Mutations in a Minibinder Against Bacterial HPr

A leucine stood exposed on a short helix of the target, a bacterial HPr family phosphocarrier protein, offering a nonpolar knob near a second helix that bore arginine and lysine. Every structure and outcome below was a computed prediction, and none was measured in a laboratory.

Target sequence: MPRARVTIQRGAGLHARPAAEFVKLANRFTASTKVRLNGRQADAKSILGILGLGANGGAEVELEVEGEDAEPALAALRDFLETPTE

Starting binder sequence: NSLLSPAEQAALFRELAGQLFDDAAENLAEKDPGFDKEIAKENFEKGVNESEENAKDKAELLANSPELSERGREIMRKMKDEHPEIIKEMQQ

Predicted structure:
Amino acid sequence: MPRARVTIQRGAGLHARPAAEFVKLANRFTASTKVRLNGRQADAKSILGILGLGANGGAEVELEVEGEDAEPALAALRDFLETPTE
Amino acid sequence: NSLLSPAEQAALFRELAGQLFDDAAENLAEKDPGFDKEIAKENFEKGVNESEENAKDKAELLANSPELSERGREIMRKMKDEHPEIIKEMQQ
Repeated sequence: MPRARVTIQRGAGLHARPAAEFVKLANRFTASTKVRLNGRQADAKSILGILGLGANGGAEVELEVEGEDAEPALAALRDFLETPTE
Repeated sequence: NSLLSPAEQAALFRELAGQLFDDAAENLAEKDPGFDKEIAKENFEKGVNESEENAKDKAELLANSPELSERGREIMRKMKDEHPEIIKEMQQ
């Protein structure tokens, strides 16, 4: 089960617009992804869950991916979070 | 079946997204005590109010979310009956 600890390099974190992009990216894969922050977790395919995390730039999250395409899913989601945009 | 202006379409996307959000957030809050509905609502409304494209994207993501209830599906059915072009555009 692939896992990664990722520091969000996007200045805006996972609010509004970046959250929608992250969820859209996660939906491209059949694998399931959990995103963990400070004892909370969310389904990466749930826009509500992701918005409810309140993840800011600089936050460290854990991605846990399970499924047949888990490795490419983890790589894509990690790259998204680590790509600085502000 | 009427043609909508861009402003009318945007308003319908915002209304749909808001209705779907309220339904799905209530359902998730009942299931997951760790879910912070107030944070989610604040972040949701900020994005929706910034762009009509964000409202459309949010409505689509909510319509396909794991938290969508039977009421949420009824909301989608009503919108499809009244404004099928809005639903068709969402699903491209």

That leucine, target Leu48, met Phe21, Ala24, Phe35 and Leu62 of the helical, 92-residue binder, while binder Glu50 and Asp57 paired with target Arg17 and Lys24. Each candidate was made from the current lead, initially the starting binder, and compared with it. Mutations always refer to the binder.

1. With p.Leu62Met, predicted affinity was essentially unchanged. Leucine in the third helix had rested against target Ile47 and Leu48, whereas the more flexible methionine met only Leu48. The salt bridge from binder Asp57 to target Lys24 also disappeared, as did the contact of binder Leu61 with target Val23. The current lead stayed.

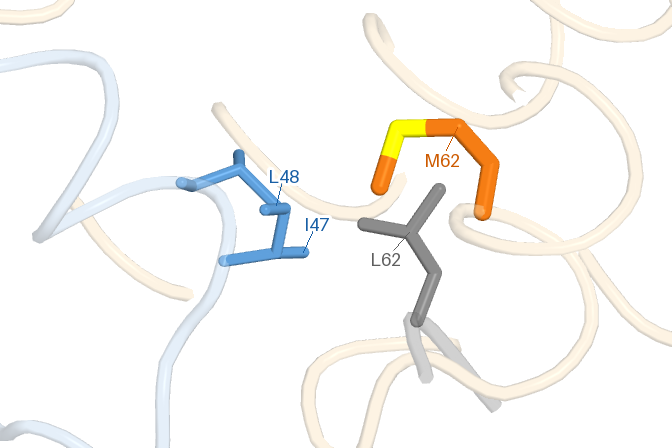
The p.Leu62Met site beside target Ile47 and Leu48, with the old side chain gray, the new one orange and target residues blue. Here and below, any dashes link polar atoms that lie close in one sampled model; the description keeps to bonds found in a majority of the models.

2. The mutation p.Asp57Glu was expected to leave affinity about the same and was not kept. The longer third-helix side chain preserved the salt bridge to target Lys24 and also reached Ala20, while binder Leu28 met target Leu48. Either acid apparently suited the flexible lysine.

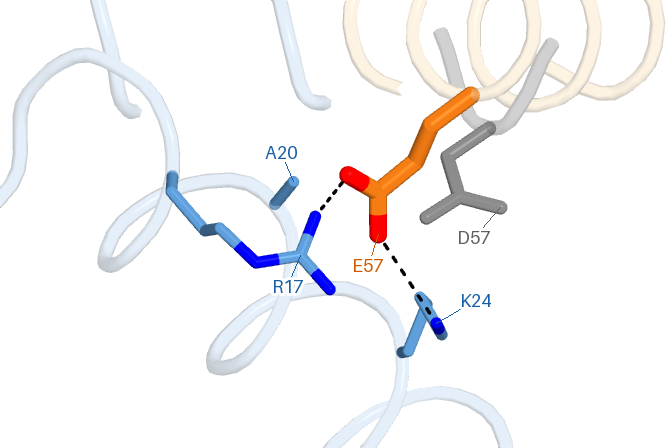
The p.Asp57Glu site with target Arg17, Ala20 and Lys24.

3. Predicted affinity decreased with p.Ala40Tyr, which was discarded. Alanine in the second helix had lain against target Leu51, but with tyrosine the binder could not be placed reliably. The large ring may have exceeded the available space.

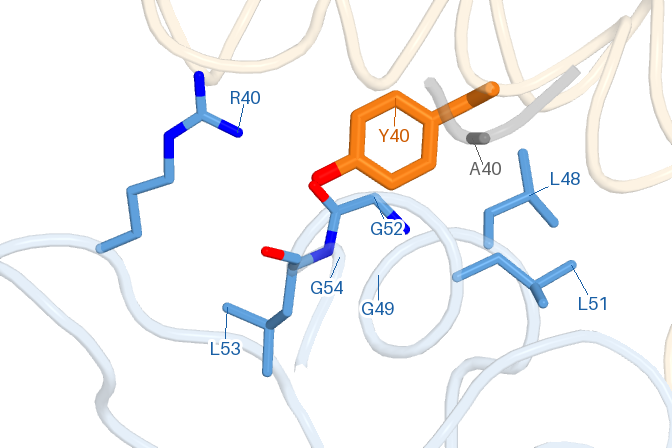
The p.Ala40Tyr variant overlaid on the earlier pose, near target Leu48, Leu51 and Gly52.

4. The mutation p.Gln91Leu was expected to enhance affinity, and this candidate became the current lead. Neither glutamine nor leucine, in the loop at the binder's C-terminus, made lasting contact with the target, so the contacts did not explain the gain.

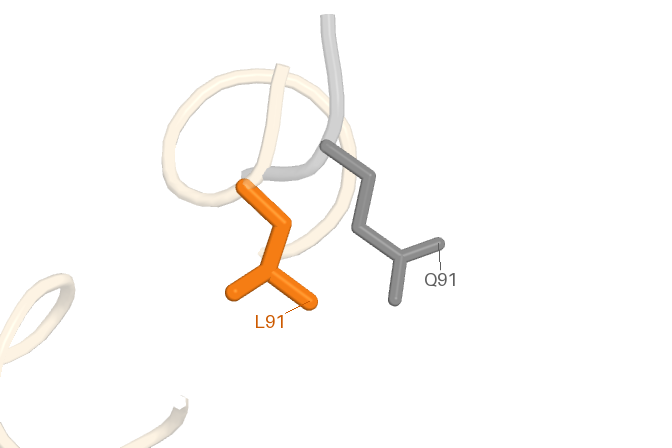
The p.Gln91Leu site, with no target residue near enough to be drawn.

5. Little change in predicted affinity followed p.Leu62Val, and it was set aside. Leucine had contacted target Leu48 in the current lead; the shorter valine only grazed Ile47 and Leu48. Target His15 gained a contact with binder Lys46 and lost a hydrogen bond from binder Asn43. Like methionine, valine suggested that position 62 tolerated varied nonpolar shapes.

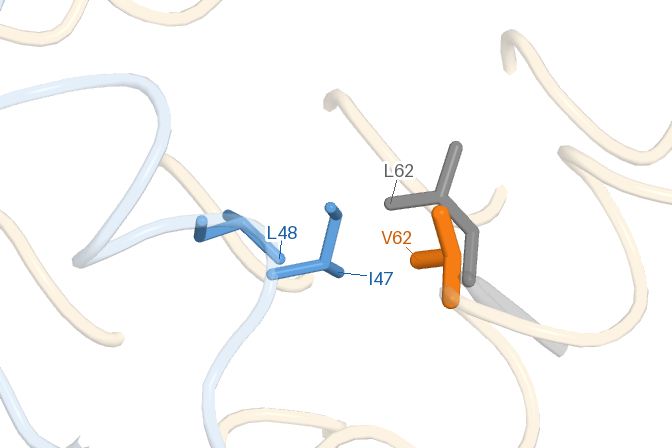
The p.Leu62Val site with target Ile47 and Leu48.

6. The mutation p.Ile39Gly was expected to reduce affinity and was dropped. Isoleucine in the second helix had covered target Gly52, and without it no dependable binding arrangement emerged. Glycine both removes nonpolar surface and tends to loosen helices, and either effect could have contributed.

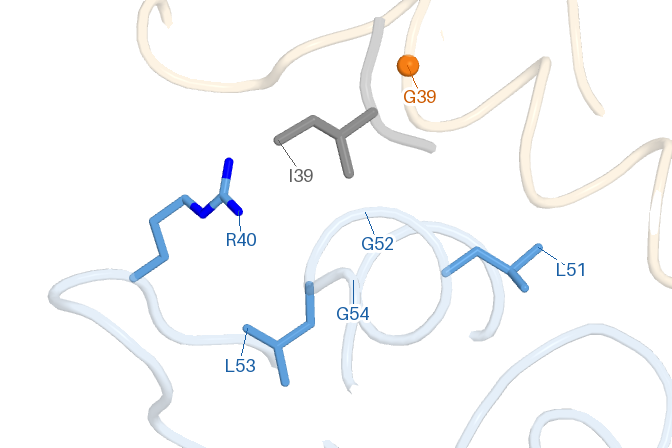
The p.Ile39Gly variant overlaid on the earlier pose, near target Leu51, Gly52 and Leu53.

7. For p.Gly47Asp, predicted affinity decreased, leaving the current lead in place. Glycine in the second helix had only brushed target Ala16, whereas aspartate pressed against it. Binder Lys58 gained contact with target Ile47, and binder Asn43 stopped packing against target His15. Placing a carboxylate against a methyl group probably cost hydration without supplying a polar partner.

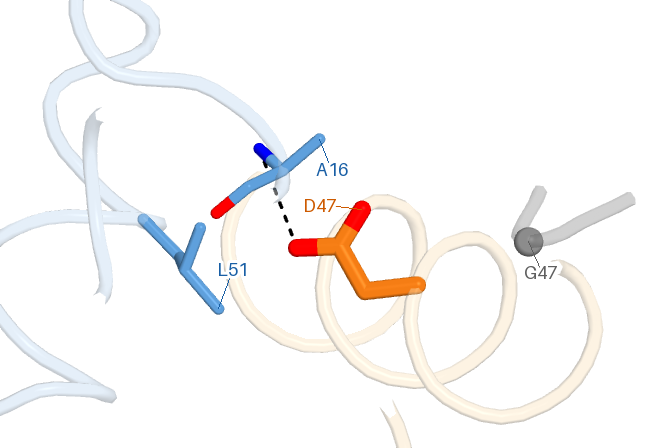
The p.Gly47Asp site near target Ala16 and Leu51, with the old binder overlaid on the new pose.

8. The mutation p.Phe44Leu made no appreciable difference to predicted affinity and was not retained. Both side chains reached from the second helix to target Leu51, suggesting that this contact did not require an aromatic ring.

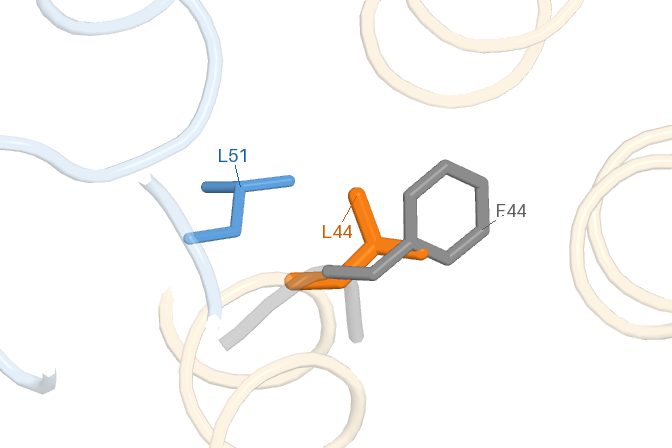
The p.Phe44Leu site with target Leu51.

9. Predicted affinity held roughly steady with p.Val48Pro, which was not adopted. Neither residue at this second-helix position consistently touched the target. Target Leu48 exchanged a contact with binder Ala24 for one with Glu67, and binder Asn43 lost its hold on target His15. Proline often disrupts helices, but no clear penalty appeared here.

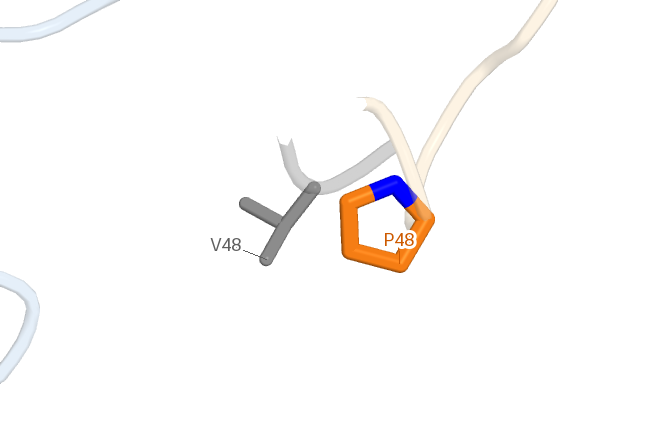
The p.Val48Pro site, with no target residue within drawing range.

10. The mutation p.Glu67Asn was expected to reduce affinity and was rejected. Glutamate, in a binder loop, had formed a hydrogen bond with target Ser46; with asparagine, the placement of the binder became uncertain. The shorter, neutral amide may have lacked the reach or charge for that bond.

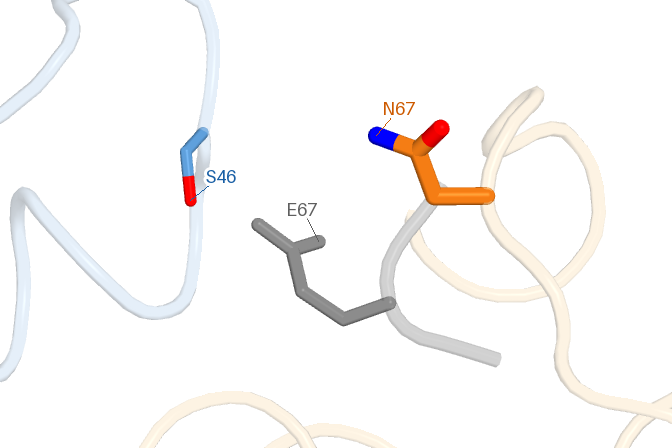
The p.Glu67Asn variant overlaid on the earlier pose, beside target Ser46.

11. A decrease in predicted affinity ruled out p.Leu61Gln. Leucine in the third helix had nestled among target Ala20, Lys24 and Ile47, while the glutamine variant had no trustworthy docked position. A polar amide was probably ill suited to a patch formed by nonpolar side chains and the hydrocarbon stem of lysine.

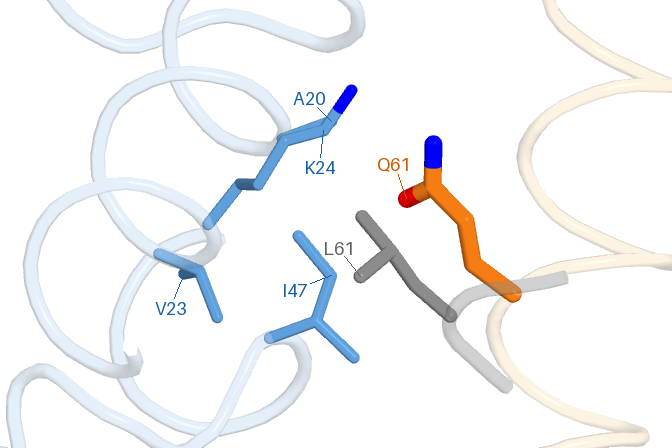
The p.Leu61Gln site with target Ala20, Val23, Lys24 and Ile47.

12. Predicted affinity decreased with p.Asp36Glu, so the current lead stood. The loop aspartate had made only glancing contact with target Gly52, yet lengthening it left the complex poorly defined. So light a contact did not explain the loss, which may have involved the loop's own shape.

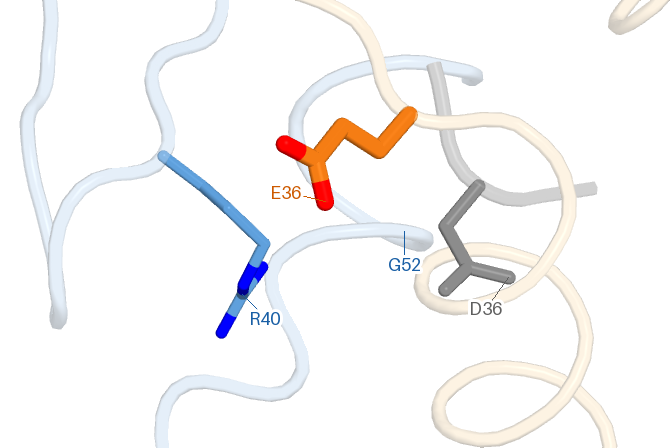
The p.Asp36Glu site with target Arg40 and Gly52.

13. The mutation p.Glu60Arg was expected to reduce affinity and was not carried forward. Glutamate in the third helix had lain just within reach of target Lys24, and the arginine variant could not be docked with confidence. Reversing the charge plausibly turned a weak attraction into repulsion.

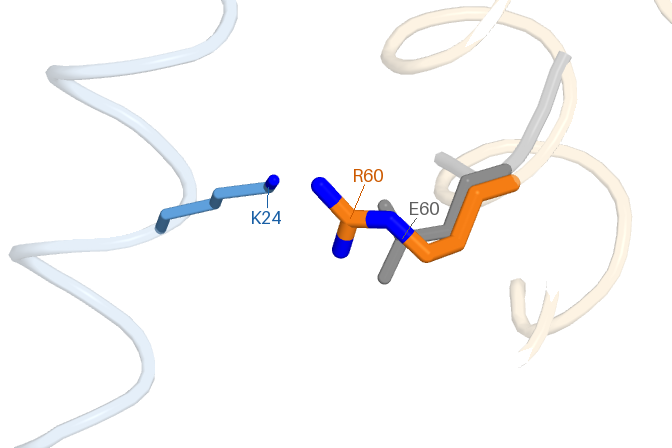
The p.Glu60Arg variant overlaid on the earlier pose, beside target Lys24.

14. With p.Glu67Ala, predicted affinity decreased, and the candidate was discarded. Alanine's methyl group could not replace the loop glutamate's hydrogen bond to target Ser46, and the binder's position became unclear. Together with asparagine, this pointed to a need for a long, charged acceptor.

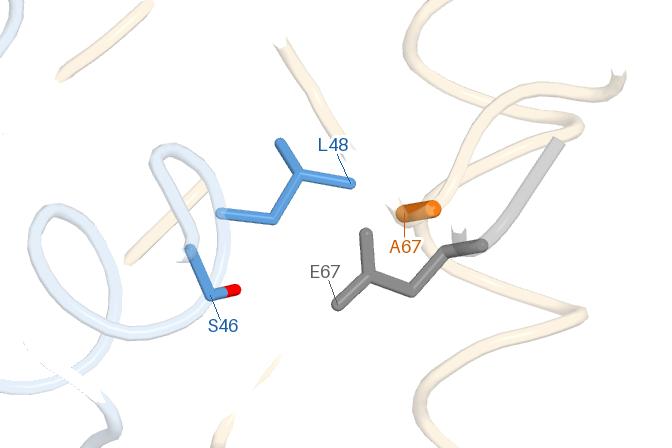
The p.Glu67Ala site with target Ser46 and Leu48.

15. The mutation p.Lys58Tyr was expected to enhance affinity greatly, and this candidate became the current lead. Lysine in the third helix had contacted only target Ala16. Tyrosine lay against Ala16, Ala20 and Leu51 and formed a hydrogen bond with the Ala16 backbone. Its ring probably filled a nonpolar hollow while its hydroxyl found a polar partner. Binder Asn54 gained a hydrogen bond to target Arg17, and binder Pro66 met target Ser46, although binder Asn43 and Phe44 lost their respective contacts with target His15 and Leu51.

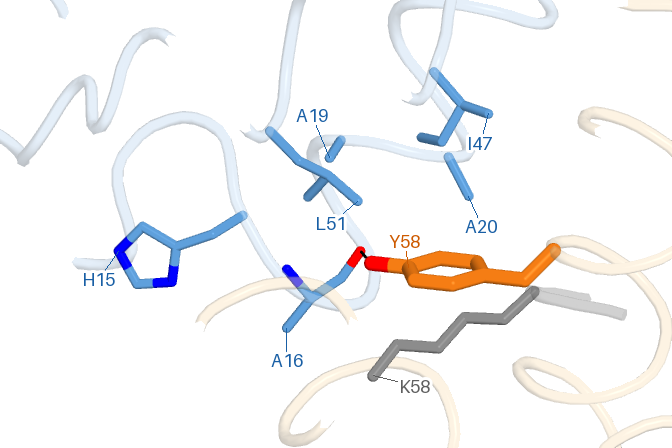
The p.Lys58Tyr site with target Ala16, Ala20, Ile47 and Leu51.

16. Predicted affinity decreased with p.Glu67Val, which was not kept. Valine merely skimmed target Ser46, where glutamate had made a hydrogen bond, and binder Pro66 lost that serine too. Contacts gained by binder Phe44 with target Leu51 and binder Tyr58 with target Ile47 evidently did not compensate. As with asparagine and alanine, loss of the carboxylate was the likely cause.

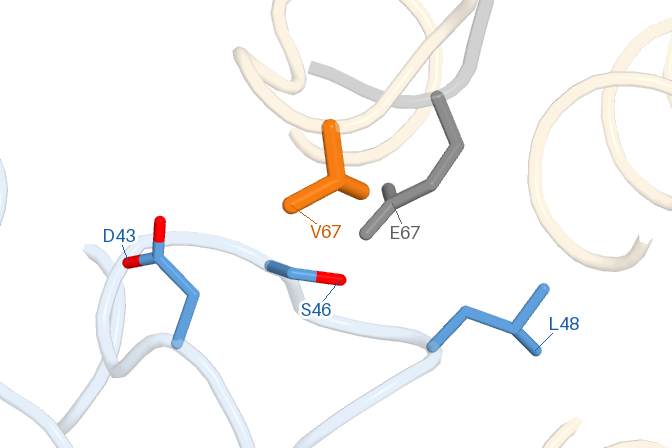
The p.Glu67Val site with target Asp43, Ser46 and Leu48.

17. The mutation p.Asn54His was expected to reduce affinity and was set aside. Asparagine in the third helix had contacted and hydrogen-bonded to target Arg17. Histidine touched Ala16 and Arg17 and bonded to their backbone, while binder Asn43 regained target His15. However, binder Glu53 and Asp57 lost their salt bridges to Arg17, suggesting that the ring had disturbed more valuable interactions than it added.

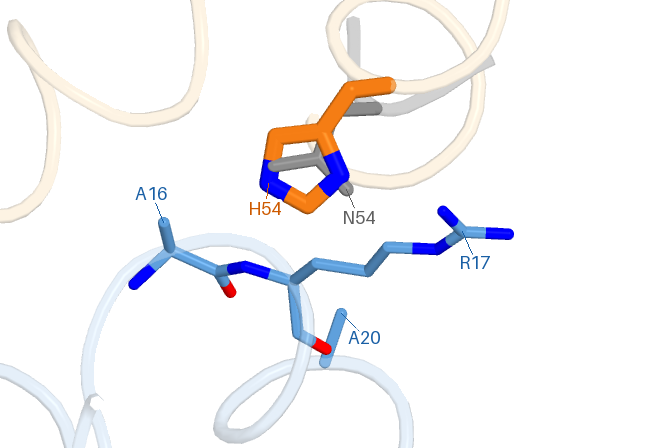
The p.Asn54His site with target Ala16, Arg17 and Ala20.

18. Predicted affinity increased with p.Ala40Val, and this candidate became the current lead. Alanine in the second helix had reached only target Leu51, whereas valine also met Leu48. Binder Asp32 gained a salt bridge to target Arg40, binder Phe44 reached target Leu48, and binder Phe35 moved from Leu48 to target Gly52. Binder Ile39 left Gly52, and binder Asn43 lost its hydrogen bond to the target Leu51 backbone. Valine seemed to fill a space too small for tyrosine.

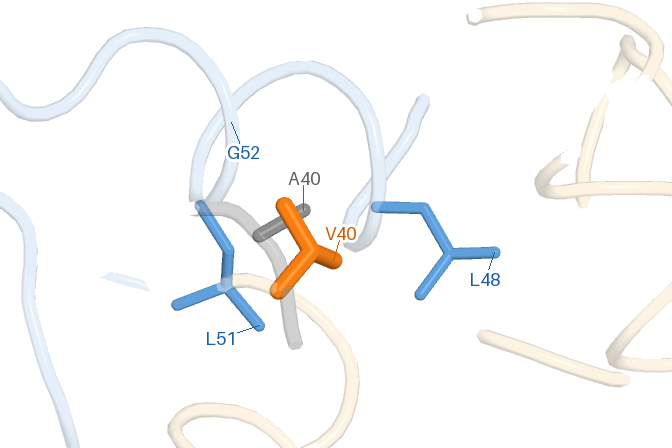
The p.Ala40Val site with target Leu48, Leu51 and Gly52.

The best design overall carried p.Ala40Val/p.Lys58Tyr/p.Gln91Leu. Its interface was modelled with confidence, and its predicted affinity was far higher than that of the starting binder.

Final binder sequence: NSLLSPAEQAALFRELAGQLFDDAAENLAEKDPGFDKEIVKENFEKGVNESEENAKDYAELLANSPELSERGREIMRKMKDEHPEIIKEMLQ

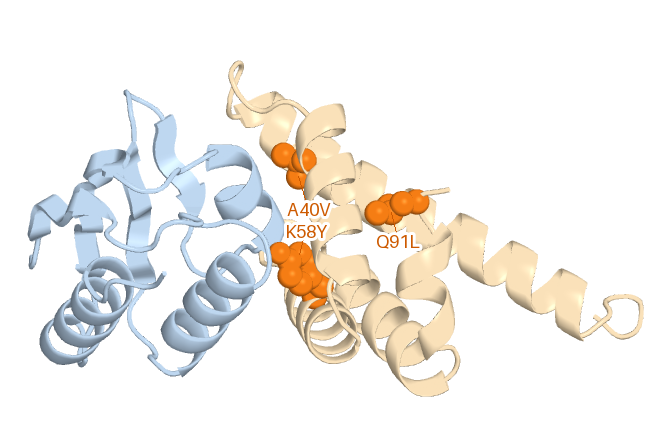
The final complex, with the target pale blue, the binder pale orange and the side chains that differ from the start as orange spheres.

The predictions favored nonpolar cover over target Ile47, Leu48 and Leu51 and the neighboring Ala20. On the binder, this meant a compact valine at 40, leucine at 61 and, above all, tyrosine at 58, which in the final design bonded to the target Ala16 backbone and lay against Ala16, Ala20 and Ile47. Binder Phe21, Leu28, Phe44 and Leu62 helped enclose target Leu48, with positions 44 and 62 tolerating other nonpolar residues. Leucine at 91 was favored for no evident interfacial reason.

Around this core, the predictions favored binder Glu67 for target Ser46, binder Asn54 beside target Arg17, and acids facing the target's basic residues: Glu53 at Arg17, Asp57 at Lys24 and Asp32 at Arg40. Binder Glu53 and Asp57 also lay near the like-charged target Glu21, a possible liability. The predictions disfavored bulky rings at binder positions 40 and 54, glycine at 39, a longer acid at 36, aspartate at 47, positive charge at 60, a polar amide at 61 and every tested replacement of Glu67.